Q: The target is the right-handed parallel beta-helix repeat-containing protein from Pantoea, with this sequence: MPITLTDCDISDNGAGGIFIGDGIKATISGGSINNNGGNGLHIEGTGDGVTVDKVLISHNEKIGVLIIPPVSELMKIGFLPDTPIEVINEAMETVKKLKDKPIVQVTEALQSSSIEKYLTKTAEIATIAAFFMPYV
The binder is a 63-residue minibinder, and its starting sequence is: EITYTIKFSKDVKLKSIDIEYDKDTNLIYITHYYTKDGVDKELILILDADFDEDTEITVDLNQ

Folding the sequences together gives this model.
Amino acid sequence: MPITLTDCDISDNGAGGIFIGDGIKATISGGSINNNGGNGLHIEGTGDGVTVDKVLISHNEKIGVLIIPPVSELMKIGFLPDTPIEVINEAMETVKKLKDKPIVQVTEALQSSSIEKYLTKTAEIATIAAFFMPYV
Amino acid sequence: EITYTIKFSKDVKLKSIDIEYDKDTNLIYITHYYTKDGVDKELILILDADFDEDTEITVDLNQ
């Protein structure tokens, strides 16, 4: 069931603008998300079900448009509950930069990133690399 | 398909919108955080995810 938000103006607040949880299909058309103290648009999932059209997103203190896996899925592959979002973004950018490379190179780059201190002892870095591929 | 429209008066400022799906109840929760007369407020709209009639839902935050 798709949800349509039209001409929503969200500005000058101390938090983020719009959060869309996993499993939601949505269209955001028109309006603005400006000058807020958090993320502008935060989507859990792949983002495939969300369409953004003619929306101004600027000057938000954190990330303007954030698309990350759901926290529940991140914990399933070995991330600790309090992993900072910037660590997840670092991991996703690492995979994105190397997506045309052999999995061993991606795994090595992730191992030298900051994610290791936010993983359970049983987590496998190669599994994490493969997990992020659909998101990048 | 549900078309969802948010309407404001001049004394209401929308702060944020959270849209979440609860798979155990098959319900969609749309939480509006807003300010009215300097006071922080919230309004929660609950929708059945299987609702498939062409209906426009208008939310008035001036309440």
Structures and outcomes here are all computed: a structure prediction model's interface score, not a laboratory assay, settles each verdict.
Would isoleucine 17 to phenylalanine, glutamate 20 to phenylalanine and aspartate 48 to valine, made together, strengthen how the binder grips the target?

A: No, the three together are predicted to weaken the grip. In the starting design, the binder's Ile17, on strand 2, packs against the target's Ile10 and pairs backbone to backbone with its Gly17 and Phe19. Glu20, further along that strand, lies against Phe19, while Asp48 on strand 4 only grazes Met1. The model finds no dependable placement for the variant, so its contacts can't be read. One possible reason is that phenylalanine is too bulky for position 17, but the edits aren't separated. The starting design remains the best so far.

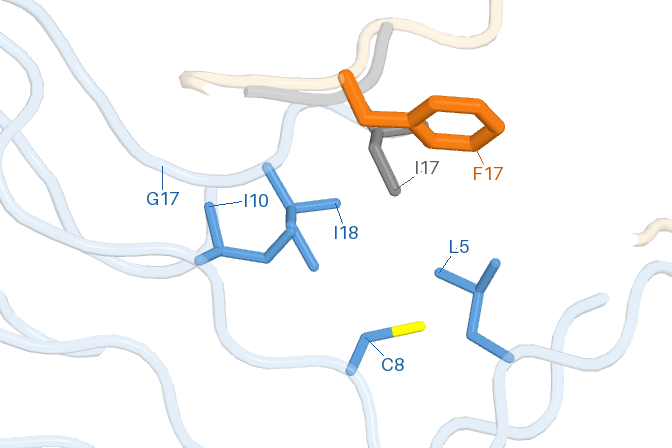
Isoleucine 17 to phenylalanine, with the old side chain in gray, the new one in orange and target residues Leu5, Cys8, Ile10, Gly17 and Ile18 in blue. Throughout, dashed lines are the polar contacts of just the one model drawn; the text follows the consensus of the predictions, so the two can differ.

Q: I'd be much obliged if you could tell me whether glutamate 1 to serine, isoleucine 2 to valine and tyrosine 21 to leucine improve the affinity of this binder for the target.

A: Yes, affinity is predicted to improve, and all three edits are carried forward. Positions 1 and 2 open strand 1. Ser1 still rests on the target's Pro2, as Glu1 did, and Val2 keeps Met1 while adding a backbone pairing with Pro2. On strand 2, Tyr21 touched Ile24; Leu21 touches both Gly23 and Ile24. The binder's unedited Lys23 also gains a salt bridge with the target's Asp22. A compact, greasy leucine probably suits Ile24, though the gain belongs to the set.

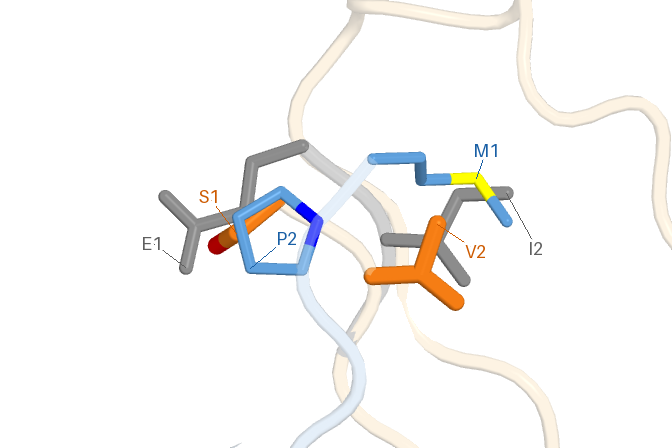
Isoleucine 2 to valine and glutamate 1 to serine, beside target residues Met1 and Pro2.

Q: Is the variant with lysine 13 to tryptophan and leucine 21 to asparagine an improvement over the best design so far for binding the target?

A: No, it's a predicted step backward. Lys13, at the start of strand 2, hydrogen-bonds to the target's Ser11, both side chain and backbone, and forms a salt bridge with Asp12. Leu21 covers Gly23 and Ile24. With both replaced, the model no longer settles on a pose. Tryptophan has no positive charge to offer Asp12, and asparagine is polar where leucine met a greasy neighbor; either loss could contribute. The best design so far keeps Lys13 and Leu21.

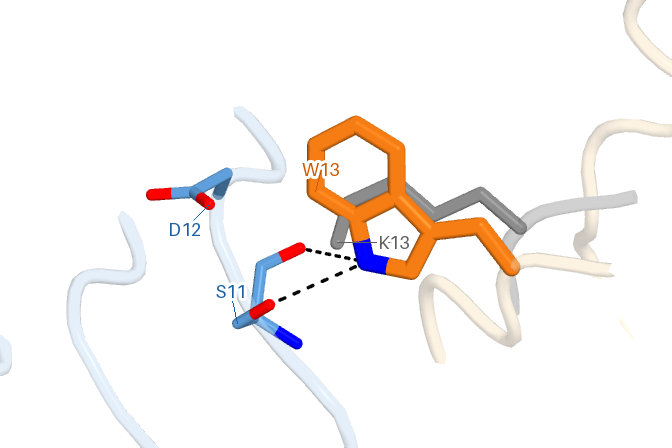
Lysine 13 to tryptophan, beside target residues Ser11 and Asp12.

Q: Is the combination of serine 1 to leucine, leucine 14 to histidine and serine 16 to leucine a gain-of-affinity substitution?

A: No, it is predicted to reduce affinity. Before the edits, Ser1 sits on the target's Pro2, Leu14 packs on Ile10 and Ser16 lies against Gly17, the last two from strand 2. The variant has no reliable modelled pose, so none of its new contacts can be trusted. Histidine is more polar than leucine, which may suit Ile10 poorly, but the three edits can't be told apart. None is kept.

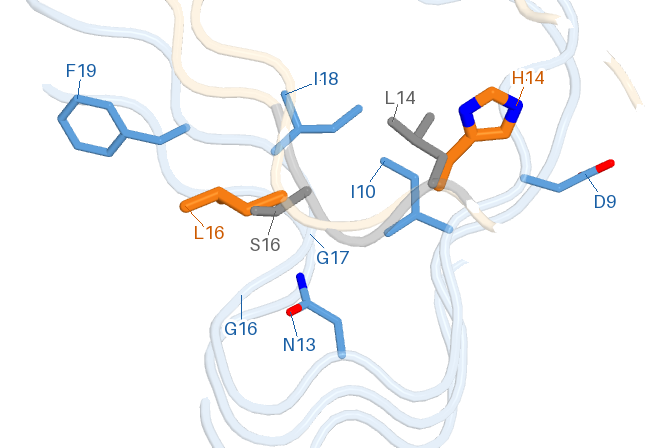
Serine 16 to leucine and leucine 14 to histidine, beside target residues Asp9, Ile10, Asn13, Gly16, Gly17, Ile18 and Phe19.

Q: I'm deciding whether to order the variant with glutamate 20 to leucine, leucine 21 to glycine and leucine 47 to valine. Does it bind the target better or worse than the best design so far?

A: Worse; binding is predicted to drop. Glu20 lies against the target's Phe19, Leu21 against Gly23 and Ile24, and Leu47, on strand 4, against Met1. The variant's placement is too uncertain to compare those contacts. Glycine has no side chain with which to cover Ile24, a likely cost, although the other two edits may share the blame. The best design so far is unchanged.

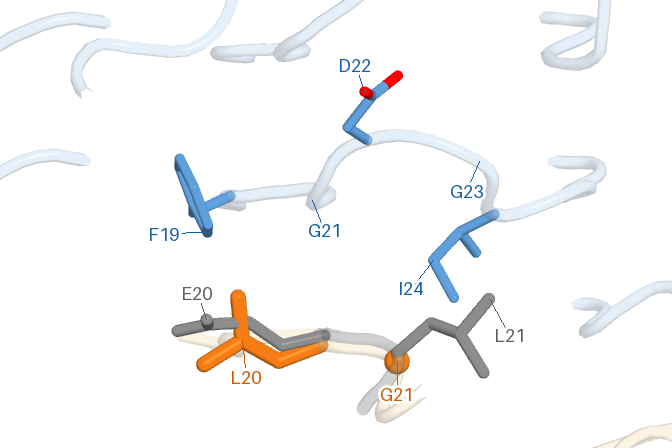
Glutamate 20 to leucine and leucine 21 to glycine, beside target residues Phe19, Gly21, Asp22, Gly23 and Ile24.

Q: In what direction, if any, would serine 16 to leucine, isoleucine 17 to leucine and alanine 49 to isoleucine move binding to the target?

A: Downward, and by a large margin, according to the predictions. Ser16 meets the target's Gly17, and Ile17 combines packing on Ile10 with backbone pairing to Gly17 and Phe19. Ala49, in a loop, just brushes Met1. All three replacements are greasy, yet the model can't place the variant with confidence. Leucine is the same size as isoleucine but differently shaped, so position 17 may be sensitive to shape; the set doesn't prove it. The edits are dropped.

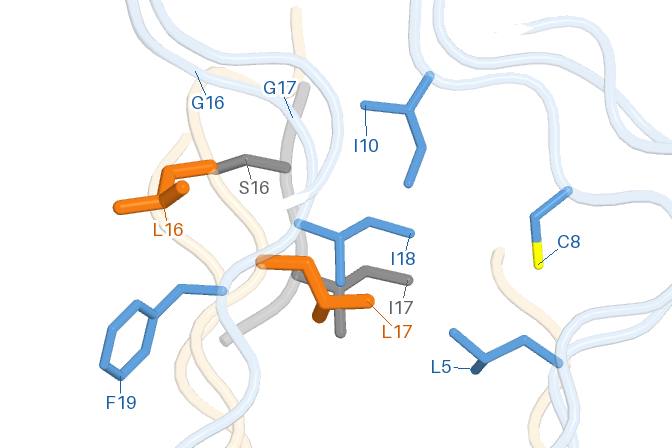
Isoleucine 17 to leucine and serine 16 to leucine, beside target residues Leu5, Cys8, Ile10, Gly16, Gly17, Ile18 and Phe19.

Q: Would glutamate 20 to tyrosine, leucine 21 to tyrosine and isoleucine 30 to leucine strengthen how the binder grips the target?

A: No, they are predicted to weaken it. The residues being replaced are Glu20, against the target's Phe19; Leu21, against Gly23 and Ile24; and Ile30 on strand 3, against Ile3. No trustworthy pose emerges for the variant. Two neighboring tyrosines add considerable bulk to this end of strand 2, which may be hard to accommodate. The best design so far stands.

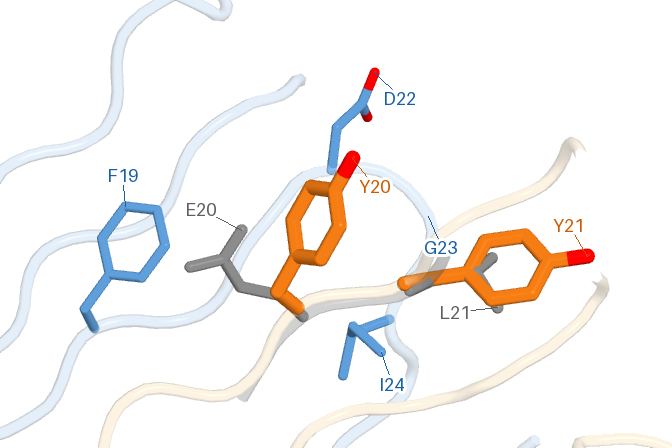
Leucine 21 to tyrosine and glutamate 20 to tyrosine, beside target residues Phe19, Asp22, Gly23 and Ile24.

Q: I'd be much obliged if you could tell me whether leucine 14 to alanine and lysine 15 to glutamate improve the affinity of this binder for the target.

A: No, affinity is predicted to drop sharply. Leu14 packs on the target's Ile10. Its neighbor Lys15 packs on Asn13 and hydrogen-bonds to it through the binder's backbone. The variant's pose is unreliable, so the fate of those contacts is unknown. Alanine is much smaller than leucine and would cover less of Ile10, a plausible part of the loss. Leu14 and Lys15 both stay.

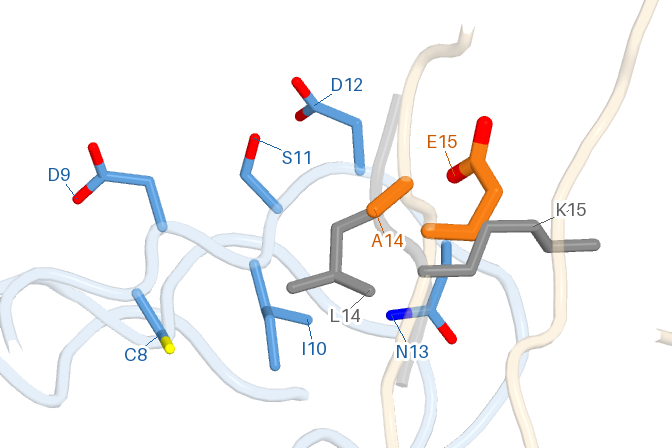
Lysine 15 to glutamate and leucine 14 to alanine, with the variant laid onto the earlier design's pose, beside target residues Cys8, Asp9, Ile10, Ser11, Asp12 and Asn13.

Q: Is the variant with glutamate 20 to aspartate and lysine 23 to arginine an improvement over the best design so far for binding the target?

A: No, it's predicted to be on par. Asp20 still packs on the target's Phe19, as Glu20 did, and Arg23, in the loop after strand 2, keeps the salt bridge with Asp22. Each edit preserves the charge, which probably explains why so little changes. With no gain, neither is carried forward.

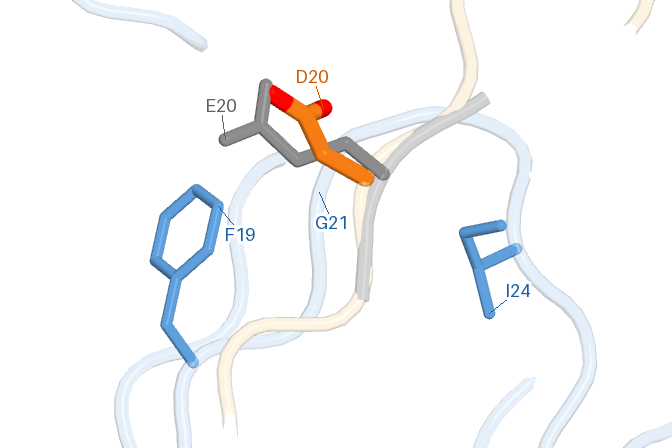
Glutamate 20 to aspartate, beside target residues Phe19, Gly21 and Ile24.

Q: Is the combination of lysine 13 to serine, lysine 15 to glutamine and glutamate 20 to phenylalanine a gain-of-affinity substitution?

A: No, it is predicted to reduce affinity. Ser13 holds no steady contact, so the hydrogen bonds to the target's Ser11 and the salt bridge with Asp12 vanish. Gln15 keeps everything Lys15 had at Asn13. Phe20 leaves Phe19 and merely skims Ile24, while the binder's Ile28 picks up Ile3. The lost charge at position 13 is a likely contributor, since serine is short and neutral. The best design so far doesn't change.

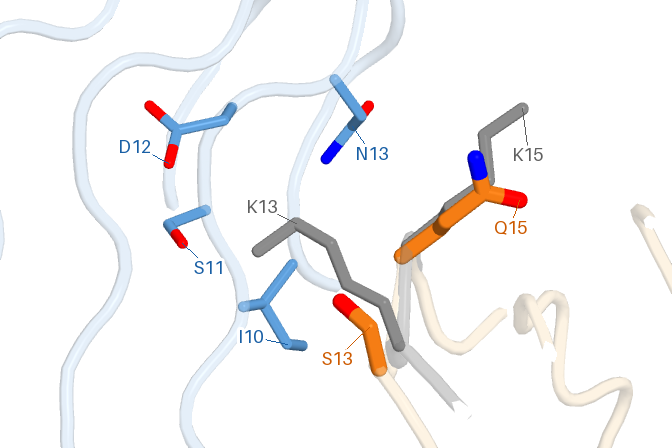
Lysine 15 to glutamine and lysine 13 to serine, beside target residues Ile10, Ser11, Asp12 and Asn13.

Q: I'm deciding whether to order the variant with lysine 15 to leucine and aspartate 18 to tyrosine. Does it bind the target better or worse than the best design so far?

A: Better; binding is predicted to improve, and both edits are carried forward. Leu15 retains the packing and the backbone hydrogen bond at the target's Asn13. Tyr18, also on strand 2, stays against Phe19, where Asp18 was, and Lys13 now packs on Asp12 as well. An aromatic ring is a more natural partner for Phe19 than a charged side chain, which may help, but the two edits aren't tested apart.

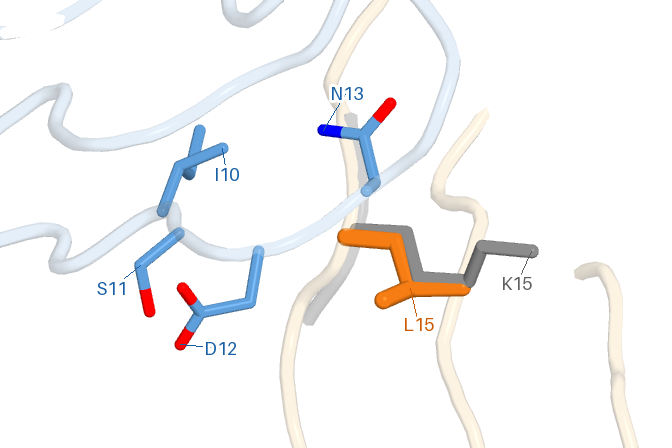
Lysine 15 to leucine, beside target residues Ile10, Ser11, Asp12 and Asn13.

Q: In what direction, if any, would leucine 15 to threonine, isoleucine 17 to arginine and alanine 49 to valine move binding to the target?

A: Downward, by a large predicted margin. Leu15 works at the target's Asn13; Ile17 packs on Leu5 and Ile10 and pairs with Gly17 and Phe19 through its backbone; Ala49 scarcely reaches Met1. The model offers no firm pose once they change. Arginine puts a long, charged side chain where a greasy one sat between greasy neighbors, a probable source of trouble. All three edits are discarded.

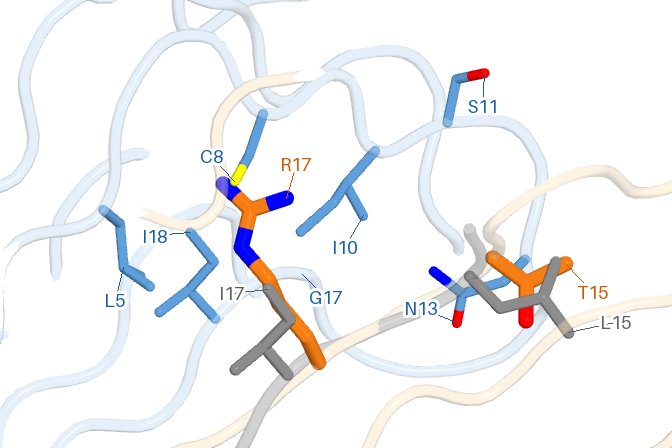
Isoleucine 17 to arginine and leucine 15 to threonine, with the variant laid onto the earlier design's pose, beside target residues Leu5, Cys8, Ile10, Ser11, Asn13, Gly17 and Ile18.

Q: Would serine 1 to alanine, isoleucine 19 to phenylalanine and leucine 47 to tryptophan strengthen how the binder grips the target?

A: No, the grip is predicted to weaken. Phe19 in the binder actually touches more of the target than Ile19 did, adding Ile3, Leu5 and Ile18 to Ile20 and Ile24, and it keeps the backbone pairing with Phe19 and Gly21. Trp47 stays on Met1. Against that, Ala1 only skims Pro2, and Lys13 no longer packs on Asp12. These small losses don't clearly explain the result. The best design so far holds.

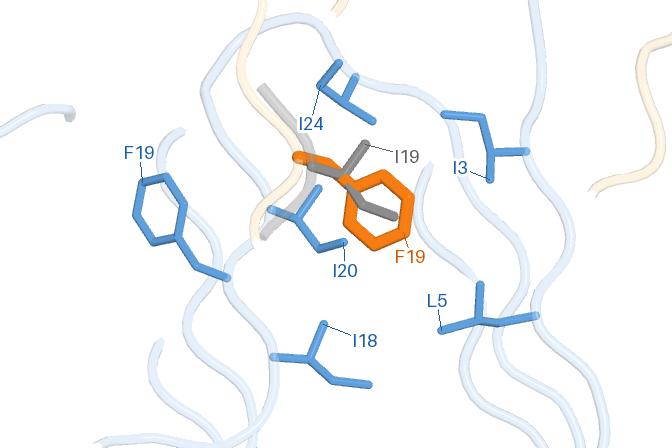
Isoleucine 19 to phenylalanine, beside target residues Ile3, Leu5, Ile18, Phe19, Ile20 and Ile24.

Q: I'd be much obliged if you could tell me whether leucine 15 to serine, glutamate 20 to tyrosine and leucine 21 to phenylalanine improve the affinity of this binder for the target.

A: No, affinity is predicted to fall a long way. Ser15 keeps its contacts with the target's Asn13, but Tyr20 gives up Phe19 for a glancing touch on Ile24, and Phe21 loses Gly23. Lys13 and Lys23 lose their salt bridges with Asp12 and Asp22, though Lys13 gains a hydrogen bond to Ser11's backbone. Losing two charge pairings probably matters. Nothing is carried forward.

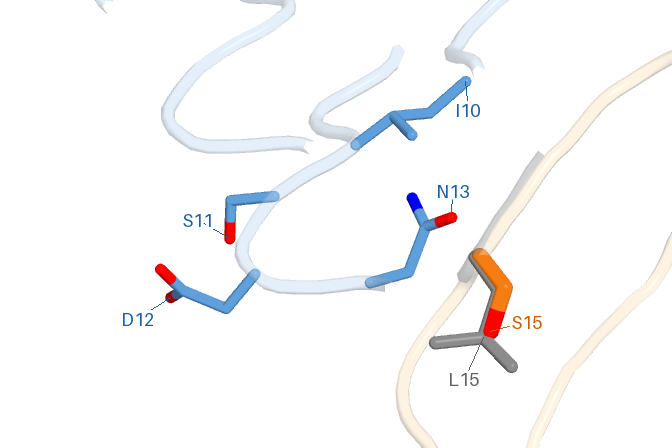
Leucine 15 to serine, beside target residues Ile10, Ser11, Asp12 and Asn13.

Q: Is the variant with leucine 15 to tyrosine and isoleucine 28 to glutamate an improvement over the best design so far for binding the target?

A: No, it's a large step backward in the predictions. Tyr15 keeps both contacts at the target's Asn13. Glu28, on strand 3, touches Met1 and Ile24, where Ile28 had only Ile24. Other contacts appear, including Ile6 on Cys8, and the binder's Ile19 loses Ile20. The contact list alone wouldn't suggest so large a drop; a charged glutamate among greasy residues is one suspect. Leu15 and Ile28 remain.

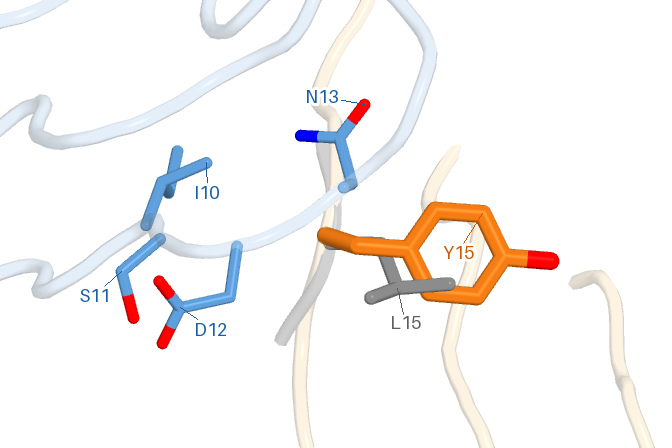
Leucine 15 to tyrosine, beside target residues Ile10, Ser11, Asp12 and Asn13.

Q: Is the combination of tyrosine 4 to lysine, leucine 15 to aspartate and leucine 21 to tyrosine a gain-of-affinity substitution?

A: No, it is predicted to reduce affinity. Tyr4, on strand 1, packs on the target's Ile3 and Leu5; Lys4 holds neither steadily, plausibly because a charged side chain suits that greasy pair less. Asp15 keeps its place at Asn13, but Tyr21 loses Gly23, and Lys13 gives up its salt bridge with Asp12. The edits are left out.

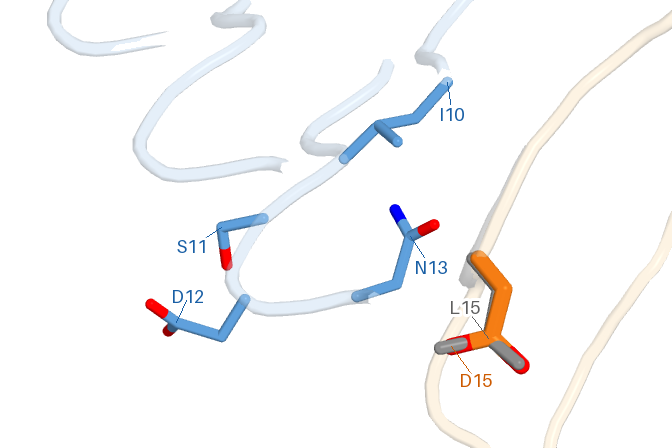
Leucine 15 to aspartate, beside target residues Ile10, Ser11, Asp12 and Asn13.

Q: I'm deciding whether to order the variant with threonine 3 to isoleucine, phenylalanine 8 to isoleucine and leucine 45 to lysine. Does it bind the target better or worse than the best design so far?

A: Better; binding is predicted to improve, and all three edits are carried forward. Their own contacts say little: Ile3 grazes the target's Thr4 just as Thr3 did, and positions 8 and 45 touch nothing steadily before or after. Elsewhere, Tyr4 gains a backbone pairing with Thr4, and Ile3 of the target is now met by Ile28 instead of Ile30. Whether these shifts cause the gain is unclear.

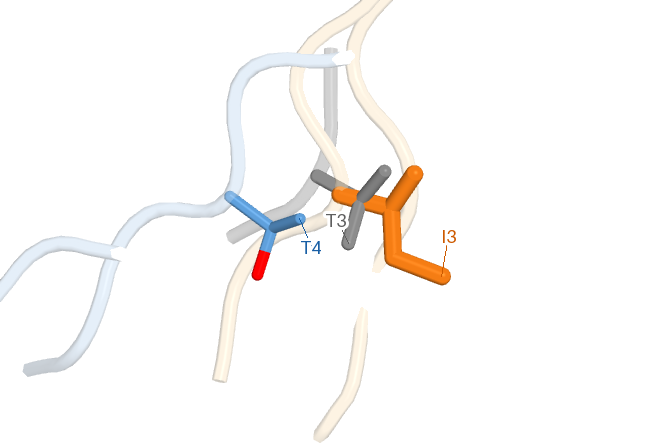
Threonine 3 to isoleucine, beside target residue Thr4.

Q: In what direction, if any, would histidine 32 to glutamine, aspartate 37 to asparagine and threonine 58 to isoleucine move binding to the target?

A: Upward, according to the predictions, and the three edits join the best design so far. None of these positions, on strand 3, in a loop and on strand 5, has steady contact with the target. Around them, Ile17 adds packing on Leu5 and Cys8 and Lys13 gains a hydrogen bond to Ser11's backbone, while Tyr4 loses Ile3 and Ser16 loses Gly17. Any effect must be indirect, and the contacts don't show how it arises.

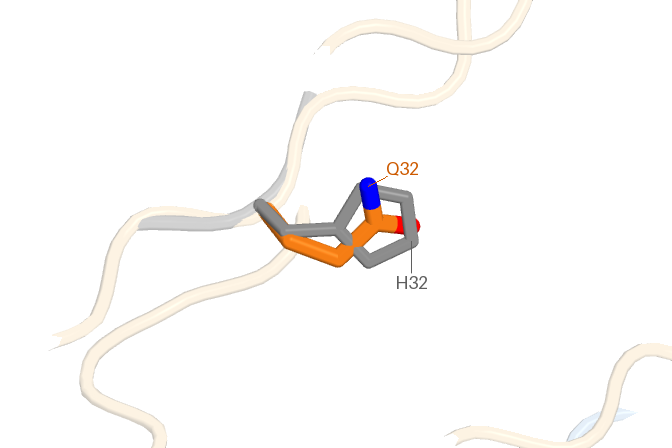
Histidine 32 to glutamine, with no target residue close enough to be drawn.

Q: Which design is the overall best, and how does it compare with the start?

A: It is the variant just described, carrying every edit kept along the way, and it is predicted to bind far better than the starting design. Its sequence is: SVIYTIKISKDVKLLSIYIELDKDTNLIYITQYYTKNGVDKELIKILDADFDEDTEIIVDLNQ

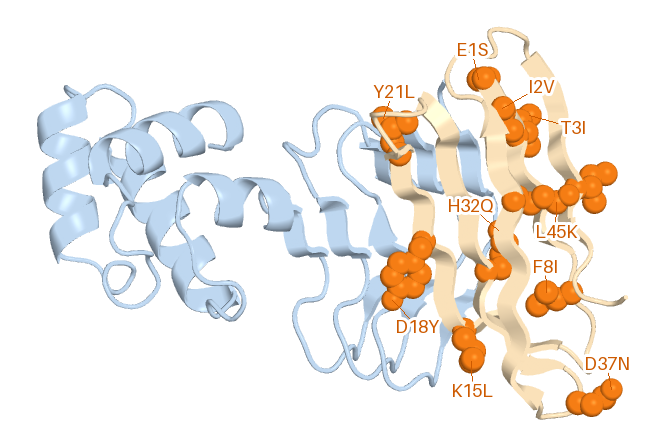
The whole final complex, with the target in pale blue, the binder in pale orange and the side chains that differ from the start as orange spheres.

Q: What does this target want from a binder?

A: The predictions favor a greasy strand 2 with charges at particular points. Ile17 is central, against the target's Leu5, Cys8 and Ile10; phenylalanine, leucine and arginine there all sit in losing variants. Leu14 covers Ile10, and neither histidine nor alanine appears in a winner. Leu21 suits Gly23 and Ile24 better than anything else tried, including the original tyrosine, though always alongside other edits.

Lys13 should keep its positive charge for Asp12 and its hydrogen bonds to Ser11. Position 23 also wants a positive charge, for Asp22, and lysine and arginine look interchangeable. Position 20 wants an acid beside Phe19: aspartate does about as well as glutamate, while every variant with leucine, phenylalanine or tyrosine there loses. Position 18 accepts tyrosine against the same Phe19.

Leucine at position 15 is favored, but contacts at Asn13 persist with several poorer-scoring residues, so they don't explain the preference. At the edges, a small serine at position 1, valine at 2, tyrosine at 4, isoleucine at 28 and leucine at 47 are the choices to keep. Avoid a charge at position 4 or 28, and bulk at position 16, with the caution that none of these was tested alone. Finally, edits away from the interface can accompany predicted gains, so they deserve testing too, one at a time.